Scientist: The target is Binding partner of ACD11 1, from Mesangiospermae: MSVTTVKVSNVSLSAPEQHVEGYFSFSGEIEYVEMRSGDESSKIAYVTFKDSQGADNALLLSDAKIDGQSVVIAAATDYQLPPAASDPQESAGGSRSALQKVFSKRLQRKQEILA

The starting nanobody, numbered sequentially, is: QVQLVESGGGLVQPGGSLRLSCAASGSIISDANMGWYRQAPGKQRELVAHITSGDSTGYADSVKGRFTISRDNAKNTVYLQMNSLKPEDTAVYYCNEKRSIFGGGSSRGSKFDDSWGQGTQVTVSS

Computed backbone of the complex, before any changes:
């Protein structure tokens, strides 16, 4: 089973999404980055690559540190991209940004509960 | 236009050291993410080490503990210190600059402009 997303744990609370994007851009072309709450002292980033080669490359990194804080990189086999722009045909051109934001939040919450 | 010029390659015995330099012009590396890739004959190009604009670093498992990437923003130059060199480190080493593009048509994708040097040959042989 090919994995295209890695879960990056222990990300510094001060690290913006752009630092995560820049860090993992060397592993492959990035499709999406989702930042989530971790514990009270860290964040989690889900980095989705355009193909599994990017995720494989990211998993081969050693001693990964972002903004001075060591991070843990693992395969994210159950992650799915938010559906924000993935389904315009079922809505017949009726998709709204507000609905996409609400739906993305609910998907993220489900994944946090299951983890 | 961005130009990256690698130097410092050469022939070295196993266990030796080399320091590669990548001098950039046409861009300011403090705003960019910089990396070193290598490609040996018959193999795919692989990431060796990278350093972000914020000085975050990453290393391939194969070079962990032996190679160190660093940056001198005043000289607009990125370095790769290579110690304890092995025959399997033989390759052409390429400097890469990745600069973020904030995409106008894509709200999801991260996009980067890549610039590449011509490469410098490193040969580790007894």
């Amino acid at each position: 089973m090919s994995v295209t997303t890695v879960k990056v744990s222990n990300v510094s609370l001060s690290a913006p999404e752009q630092h995560v994007e820049g860090y993992f851009s060397f592993s492959g072309e990035i499709e999406y980055v989702e930042m989530r709450s971790g514990d009270e002292s860290s964040k989690i980033a889900y980095v989705t690559f355009k193909d599994s080669q990017g995720a494989d490359n990211a998993l081969l990194l050693s001693d990964a540190k972002i903004d001075g804080q060591s991070v843990v990189i693992a395969a994210a086999t159950d992650y799915q991209l938010p559906p924000a722009a993935s389904d315009p045909q079922e809505s017949a051109g009726g998709s709204r940004s507000a609905l996409q934001k609400v739906f993305s939040k609910r998907l993220q919450r489900k994944q946090e509960i299951l983890a | 236009q961005v130009q990256l010029v690698e130097s410092g390659g050469g022939l070295v015995q196993p266990g030796g050291s080399l320091r590669l330099s990548c001098a950039a012009s046409g861009s300011i590396i403090s705003d960019a993410n910089m990396g070193w890739y290598r490609q040996a004959p018959g193999k795919q190009r692989e990431l060796v080490a990278h350093i972000t604009s914020g000085d975050s670093t990453g290393y391939a498992d194969s070079v962990k503990g032996r190679f160190t990437i660093s940056r001198d923003n005043a000289k607009n130059t990125v370095y790769l210190q290579m110690n304890s060199l092995k025959p399997e480190d033989t390759a052409v080493y390429y400097c890469n600059e990745k600069r973020s593009i904030f995409g106008g048509g894509s709200s999801r994708g991260s996009k980067f402009d890549d610039s590449w040097g011509q490469g410098t040959q490193v040969t580790v042989s007894s």

Colleague: Every structure and outcome here is a computed prediction, with nothing measured in a lab.

Scientist: Tighter or looser binding with tryptophan in place of the binder's Thr52? That CDR2 residue packs against the target's Tyr23.

Colleague: Much looser, by prediction. The pose shifts and Trp52 rests on the target's His19 instead. The binder's Asp55 gains contacts, but its His50 loses a hydrogen bond to the Tyr23 backbone and its packing on Leu61. The ring is probably too bulky for threonine's spot.

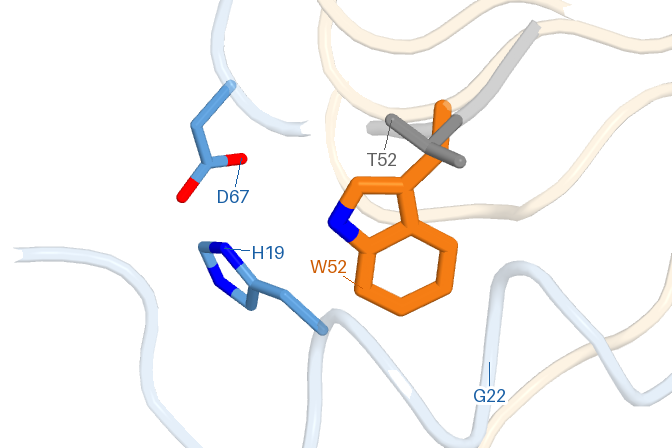
Tryptophan replacing Thr52 near target His19, Gly22 and Asp67, with the old side chain gray, the new one orange and target residues blue. Dashes in these pictures mark polar contacts in a single prediction; the text counts only contacts that most of the models share.

Scientist: Imagine a variant with phenylalanine in place of Gly58 and asparagine in place of Phe112. Gly58, in CDR2, grazes the target's Tyr23, Leu61 and Ser62, while Phe112, in CDR3, packs on Glu21, Gly22 and Ser25. How would affinity compare?

Colleague: Predicted affinity is roughly unchanged, so the starting design stays. Phe58 packs on Tyr23 and Leu61, while Asn112 only brushes Ser25. The pose shifts, and the binder's Tyr37 and His50 lose hydrogen bonds to the target backbone as others form elsewhere. Gains and losses may cancel, but the substitutions can't be judged separately.

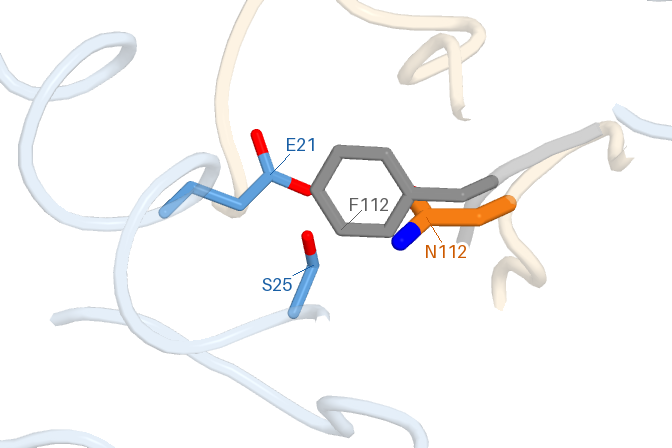
Asparagine replacing Phe112, with target Glu21 and Ser25.

Scientist: What's the binding outcome of asparagine in place of Gly35 together with histidine in place of Tyr59? Gly35, in CDR1, lightly touches the target's Phe26, and Tyr59, in CDR2, makes a backbone-to-backbone hydrogen bond with Ser62.

Colleague: A large predicted reduction, with no reliable docking arrangement. Asn35 might crowd the space beside Phe26, but either substitution could be responsible.

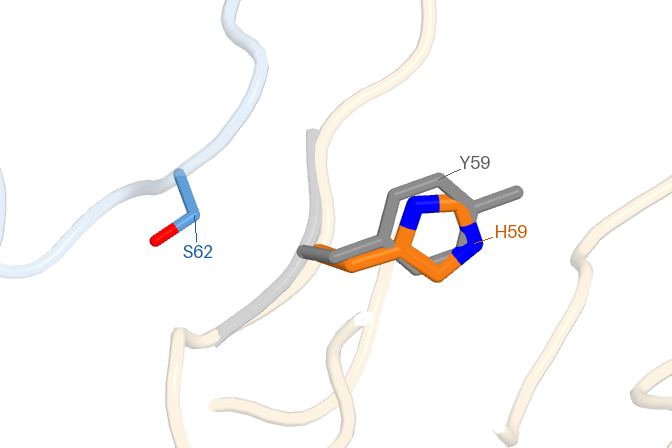
Histidine replacing Tyr59, overlaid on the earlier pose beside target Ser62.

Scientist: Is methionine in place of Gly58, plus isoleucine in place of Ser110, an upgrade? Gly58 has those faint contacts, and Ser110, in CDR3, hydrogen-bonds to the target's Glu21 and packs on Glu21 and Ile30.

Colleague: Yes, a predicted upgrade, and this variant becomes the current lead. Met58 packs on Tyr23 and Leu61, and Ile110 on Glu21, Ile30, Tyr32 and Val33. The pose shifts, and the binder's Lys64 and Gly104 gain hydrogen bonds while Tyr37 and His50 lose theirs. Extra nonpolar contact plausibly helps, though this pair alone can't show which substitution matters.

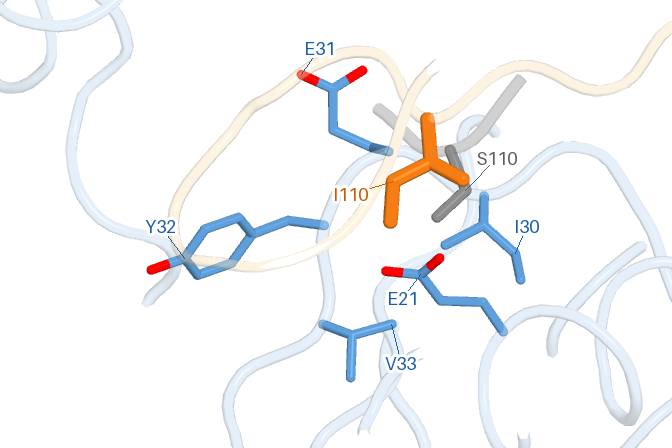
Isoleucine replacing Ser110, with target Glu21, Ile30, Tyr32 and Val33.

Scientist: Would leucine in place of Asn33 tighten or loosen the current lead's grip? Asn33 sits in CDR1, against the target's Gly22 and Phe26.

Colleague: It's predicted to loosen it sharply, and no dependable pose emerges. Leucine would seem a natural partner for a phenyl ring, so the contacts don't explain this.

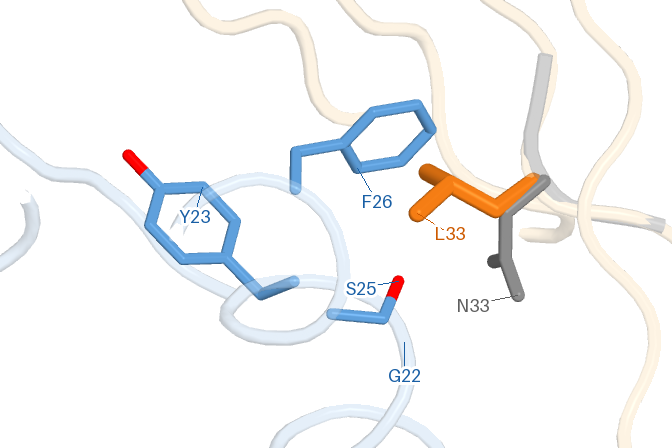
Leucine replacing Asn33, overlaid on the earlier pose near target Gly22 and Phe26.

Scientist: Tighter or looser with threonine in place of Gly54? That CDR2 glycine just skims the target's His19 and Asp67.

Colleague: Looser, in the prediction, although Thr54 packs on His19 and hydrogen-bonds to Asp67. Elsewhere the binder's Ser106 gains a bond to Glu17, and its Arg108 comes off Glu31. Glycine can adopt backbone angles that other residues find costly, and this loop may need them.

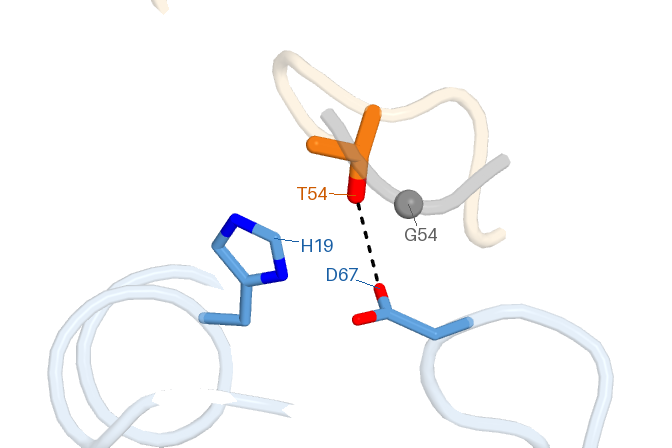
Threonine replacing Gly54, with target His19 and Asp67.

Scientist: Suppose the current lead gets glycine back in place of Met58, which packs on the target's Tyr23 and Leu61. How would affinity compare?

Colleague: Predicted affinity is higher, making this the current lead. Gly58 makes little contact itself, and the binder's Lys64 loses its bonds to Ser62. But Tyr37 regains its hydrogen bond to the Phe26 backbone, and His50 its bond to the Tyr23 backbone and its packing on Leu61. Methionine apparently held them away. Ile110 is now the only difference from the start, so it earns credit on its own.

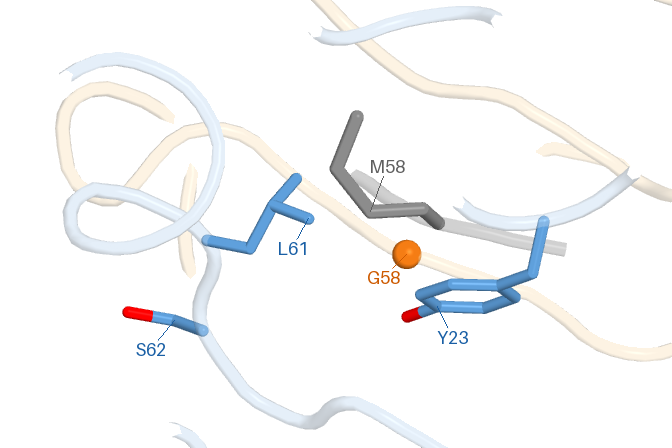
Glycine replacing Met58, with target Tyr23, Leu61 and Ser62.

Scientist: On this background, what's the binding outcome of leucine in place of Asn33, which still lies against the target's Gly22 and Phe26?

Colleague: A predicted improvement, and the current lead now carries Leu33 and Ile110. Leucine touches the same two residues, but the pose shifts, bringing the binder's Thr52 onto Phe26 and Ser53 onto His19, while Gly104 loses its bond to Glu21. The same substitution fares badly alongside Met58, so I infer that its nonpolar fit depends on the seating Gly58 allows.

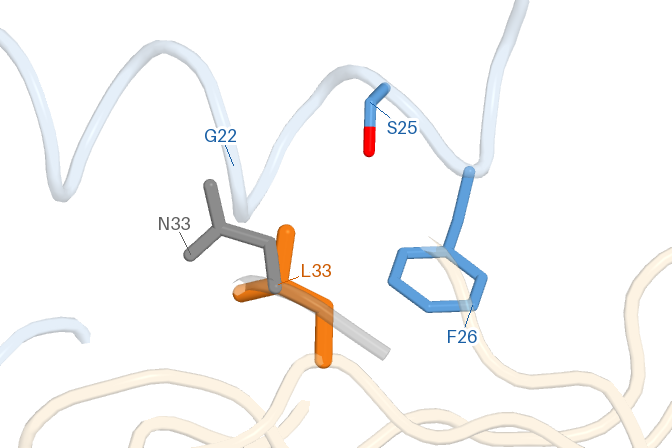
Leucine replacing Asn33, with target Gly22, Ser25 and Phe26.

Scientist: Is aspartate in place of Gly54 an upgrade? The glycine now lightly touches the target's His19, Asp67 and Gly68.

Colleague: No, a predicted downgrade. Asp54 packs on His19 and hydrogen-bonds to the Asp67 backbone, but puts two negative charges close together. The binder's Thr52 and Ser53 lose their new packing, and Ser56 loses a bond to Asp67. Repulsion may contribute, but neutral threonine also does worse, so losing glycine is the likelier common cause.

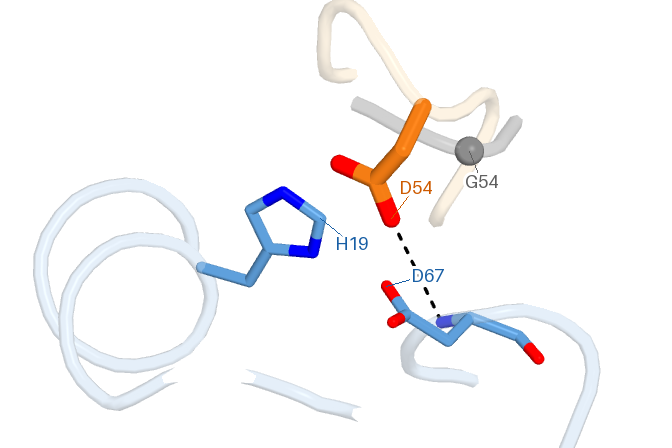
Aspartate replacing Gly54, with target His19 and Asp67.

Scientist: Would tyrosine in place of Arg108 tighten or loosen the grip? In the current lead, this CDR3 arginine only brushes the target's Glu31 and Lys110.

Colleague: Loosen it, according to the prediction. Tyr108 packs on the target's Glu31, Tyr32 and Val102, so the added contact doesn't account for the decline. Perhaps arginine's charge matters near the acidic Glu31.

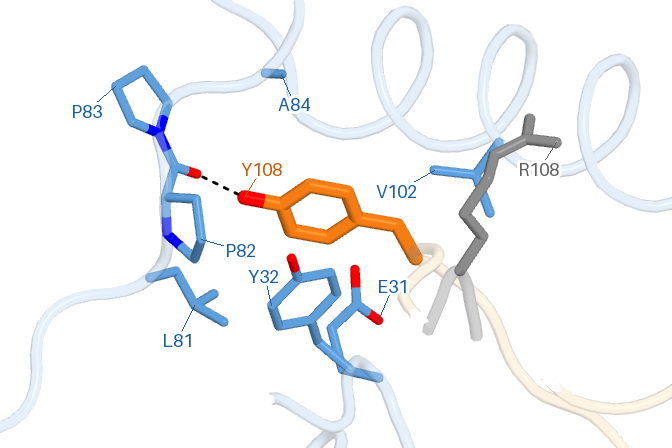
Tyrosine replacing Arg108, with target residues including Glu31, Tyr32 and Val102.

Scientist: Tighter or looser with glutamine in place of that same lightly engaged Arg108?

Colleague: Much looser, as modelled. Gln108 merely grazes the target's Gln100, and the binder's Thr52 and Ser53 come off Phe26 and His19. A long polar side chain apparently isn't enough to stand in for arginine.

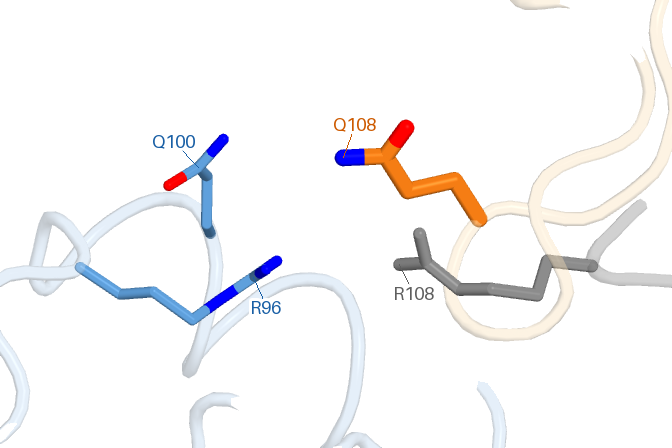
Glutamine replacing Arg108, with target Arg96 and Gln100.

Scientist: Picture threonine in place of Gly58 and phenylalanine in place of Lys98. Gly58 skims the target's Tyr23 and the stretch from Leu61 to Ala64, while Lys98, in CDR3, packs on Ser25 and Phe26. How would affinity compare?

Colleague: Expected affinity is far lower, and the complex has no trustworthy pose. Crowding at position 58 would fit the methionine result, but Phe98 could also be responsible.

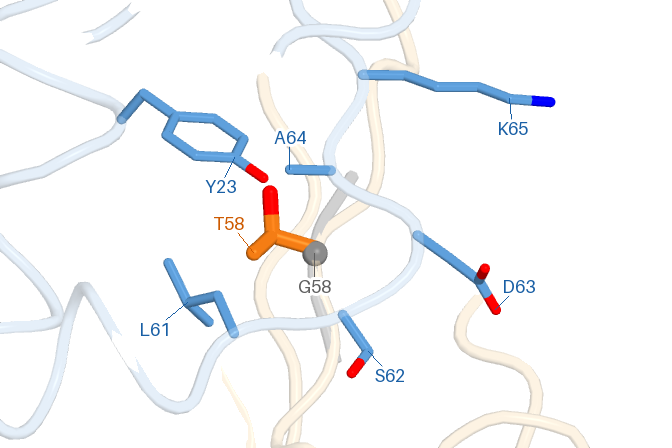
Threonine replacing Gly58, overlaid on the earlier pose near target Tyr23, Leu61 and Ser62.

Scientist: What's the binding outcome of isoleucine in place of Arg108, with its faint contacts to the target's Glu31 and Lys110?

Colleague: A large predicted reduction. Ile108 hardly reaches the target's Val102, the pose shifts, and the binder's Thr52 and Ser53 again come off Phe26 and His19. Aromatic, polar and aliphatic replacements all remove the positive charge and all do worse. That suggests a role in electrostatics or loop shape, which arginine's sparse contacts don't reveal.

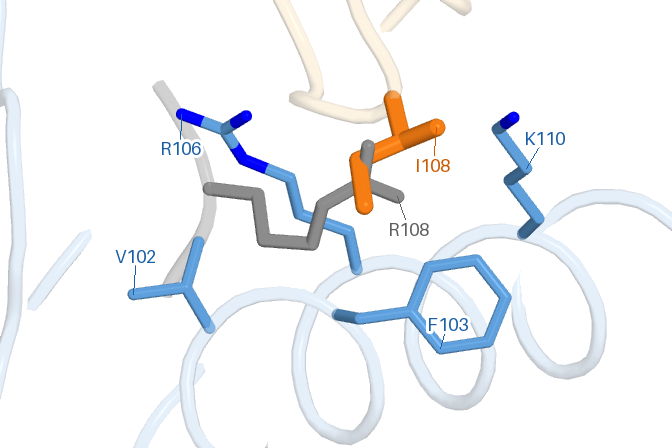
Isoleucine replacing Arg108, with target Val102, Phe103, Arg106 and Lys110.

Scientist: Is lysine in place of Gly35, the CDR1 residue just touching the target's Phe26, an upgrade?

Colleague: No, a steep predicted downgrade. Lys35 hydrogen-bonds to the target's Ser25, but the binder docks in a different pose. Glycine probably leaves room for Phe26, which would also fit the poor result for the pair containing Asn35.

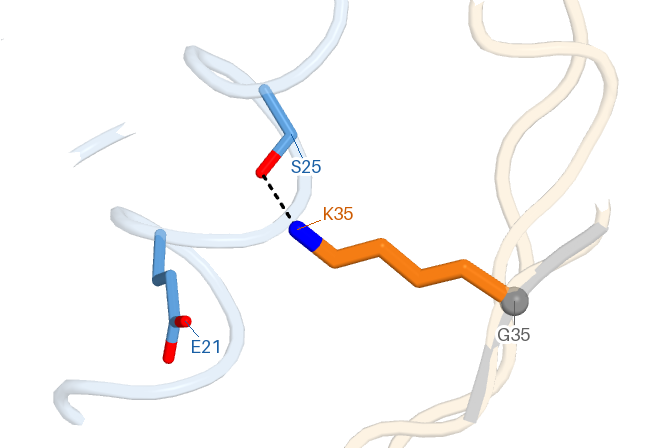
Lysine replacing Gly35, with target Glu21 and Ser25.

Scientist: Would asparagine in place of Gly58 tighten or loosen the grip? That's the glycine lying near the target's Tyr23 and Leu61.

Colleague: It's expected to loosen it greatly, with no convincing pose. A side chain here probably obstructs the close approach of the binder's His50. Methionine and phenylalanine may partly compensate through nonpolar packing, which asparagine is poorly suited to.

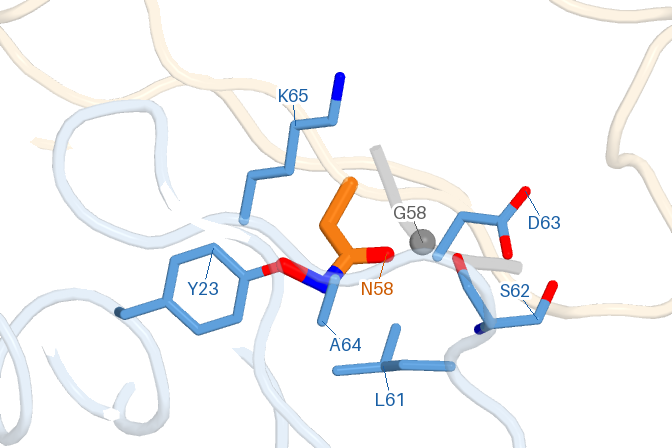
Asparagine replacing Gly58, with target Tyr23 and Leu61 through Lys65.

Scientist: Tighter or looser with arginine in place of Ser56? This CDR2 serine packs on the target's Tyr23 and Ile66, and hydrogen-bonds to both the backbone and side chain of Asp67.

Colleague: Far looser, by prediction, and the docking becomes uncertain. Arginine might look like a partner for Asp67, but serine's short hydroxyl-bearing side chain already bonds there at close range. The longer one probably can't fit.

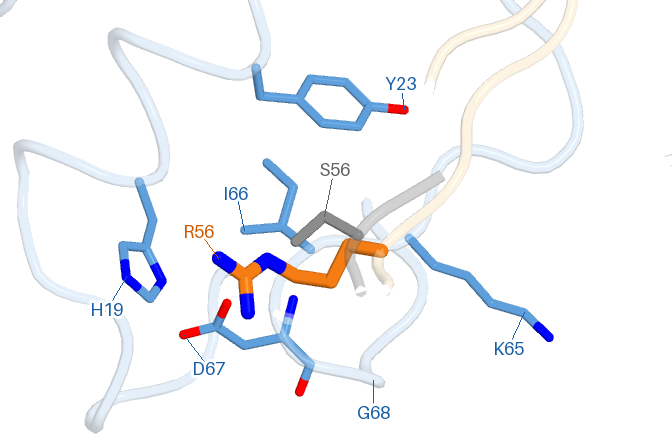
Arginine replacing Ser56, overlaid on the earlier pose near target Tyr23, Ile66 and Asp67.

Scientist: Take a variant differing from the current lead only by valine in place of Asn96, at the base of CDR3 and in slight contact with the target's Phe26. How would affinity compare?

Colleague: Computed affinity is much lower. Val96 has no consistent target contact, the pose shifts, and the binder's Thr52 and Ser53 lose their hold on Phe26 and His19. Asparagine may support the binding surface indirectly, though the contacts leave that unclear.

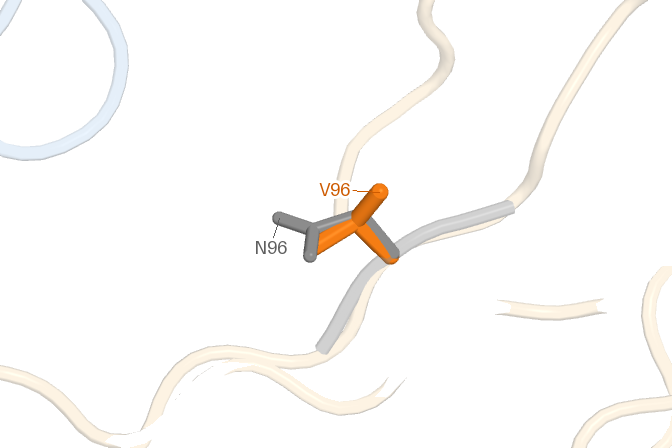
Valine replacing Asn96, with no target residue close enough to be drawn.

Scientist: What's the binding outcome of alanine in place of Gly54, beside the target's His19, Asp67 and Gly68?

Colleague: A large predicted reduction. Ala54 only grazes His19 and Asp67, the pose shifts, and the binder's Thr52 and Ser53 slip off Phe26 and His19. Even a methyl group is costly, which points to glycine's backbone freedom. Threonine and aspartate may recover part of that cost through their hydrogen bonds.

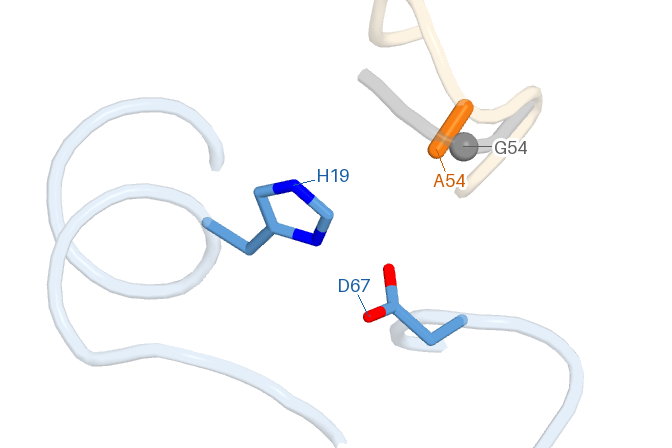
Alanine replacing Gly54, with target His19 and Asp67.

Scientist: Which design comes out best overall?

Colleague: The one with leucine in place of Asn33 and isoleucine in place of Ser110. It's predicted to bind far better than the start, with a confidently modelled interface: QVQLVESGGGLVQPGGSLRLSCAASGSIISDALMGWYRQAPGKQRELVAHITSGDSTGYADSVKGRFTISRDNAKNTVYLQMNSLKPEDTAVYYCNEKRSIFGGGSSRGIKFDDSWGQGTQVTVSS

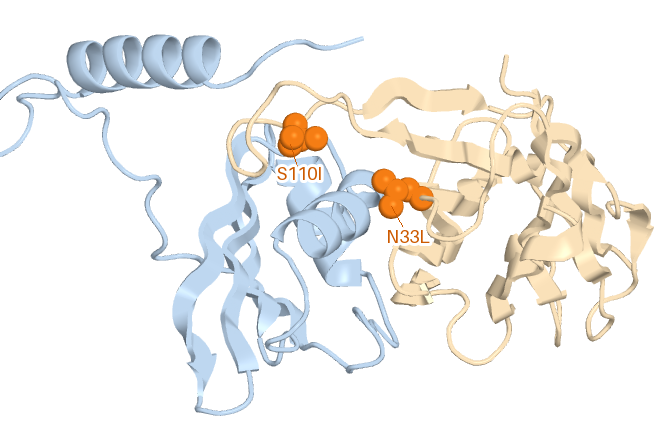
The final complex, with the target pale blue, the binder pale orange and side chains that differ from the start as orange spheres.

Scientist: So what does this target want from a binder?

Colleague: The predictions favor a close fit around the target's helical Tyr23 and Phe26. The binder's Leu33, Tyr37, Leu47, His50, Thr52 and Lys98 surround Phe26, with Tyr37 and His50 also hydrogen-bonding to the target backbone. Along the target's stretch from Leu60 to Asp67, the binder's Ser56 and Asp61 supply short polar side chains, and Thr57 and Tyr59 supply backbone bonds. In CDR3, Phe112 lies against the helix, Lys111 forms a salt bridge with Glu29, and nonpolar Ile110 is favored, though it finally packs only on Glu21.

They also favor keeping glycine at binder positions 35, 54 and 58, asparagine at 96 and arginine at 108, despite how little these touch. Bulky replacements at 52 and 56 are disfavored, and leucine at 33 helps with Gly58 but not with Met58. Above all, the predictions argue against adding a local contact at the expense of how the whole binder sits.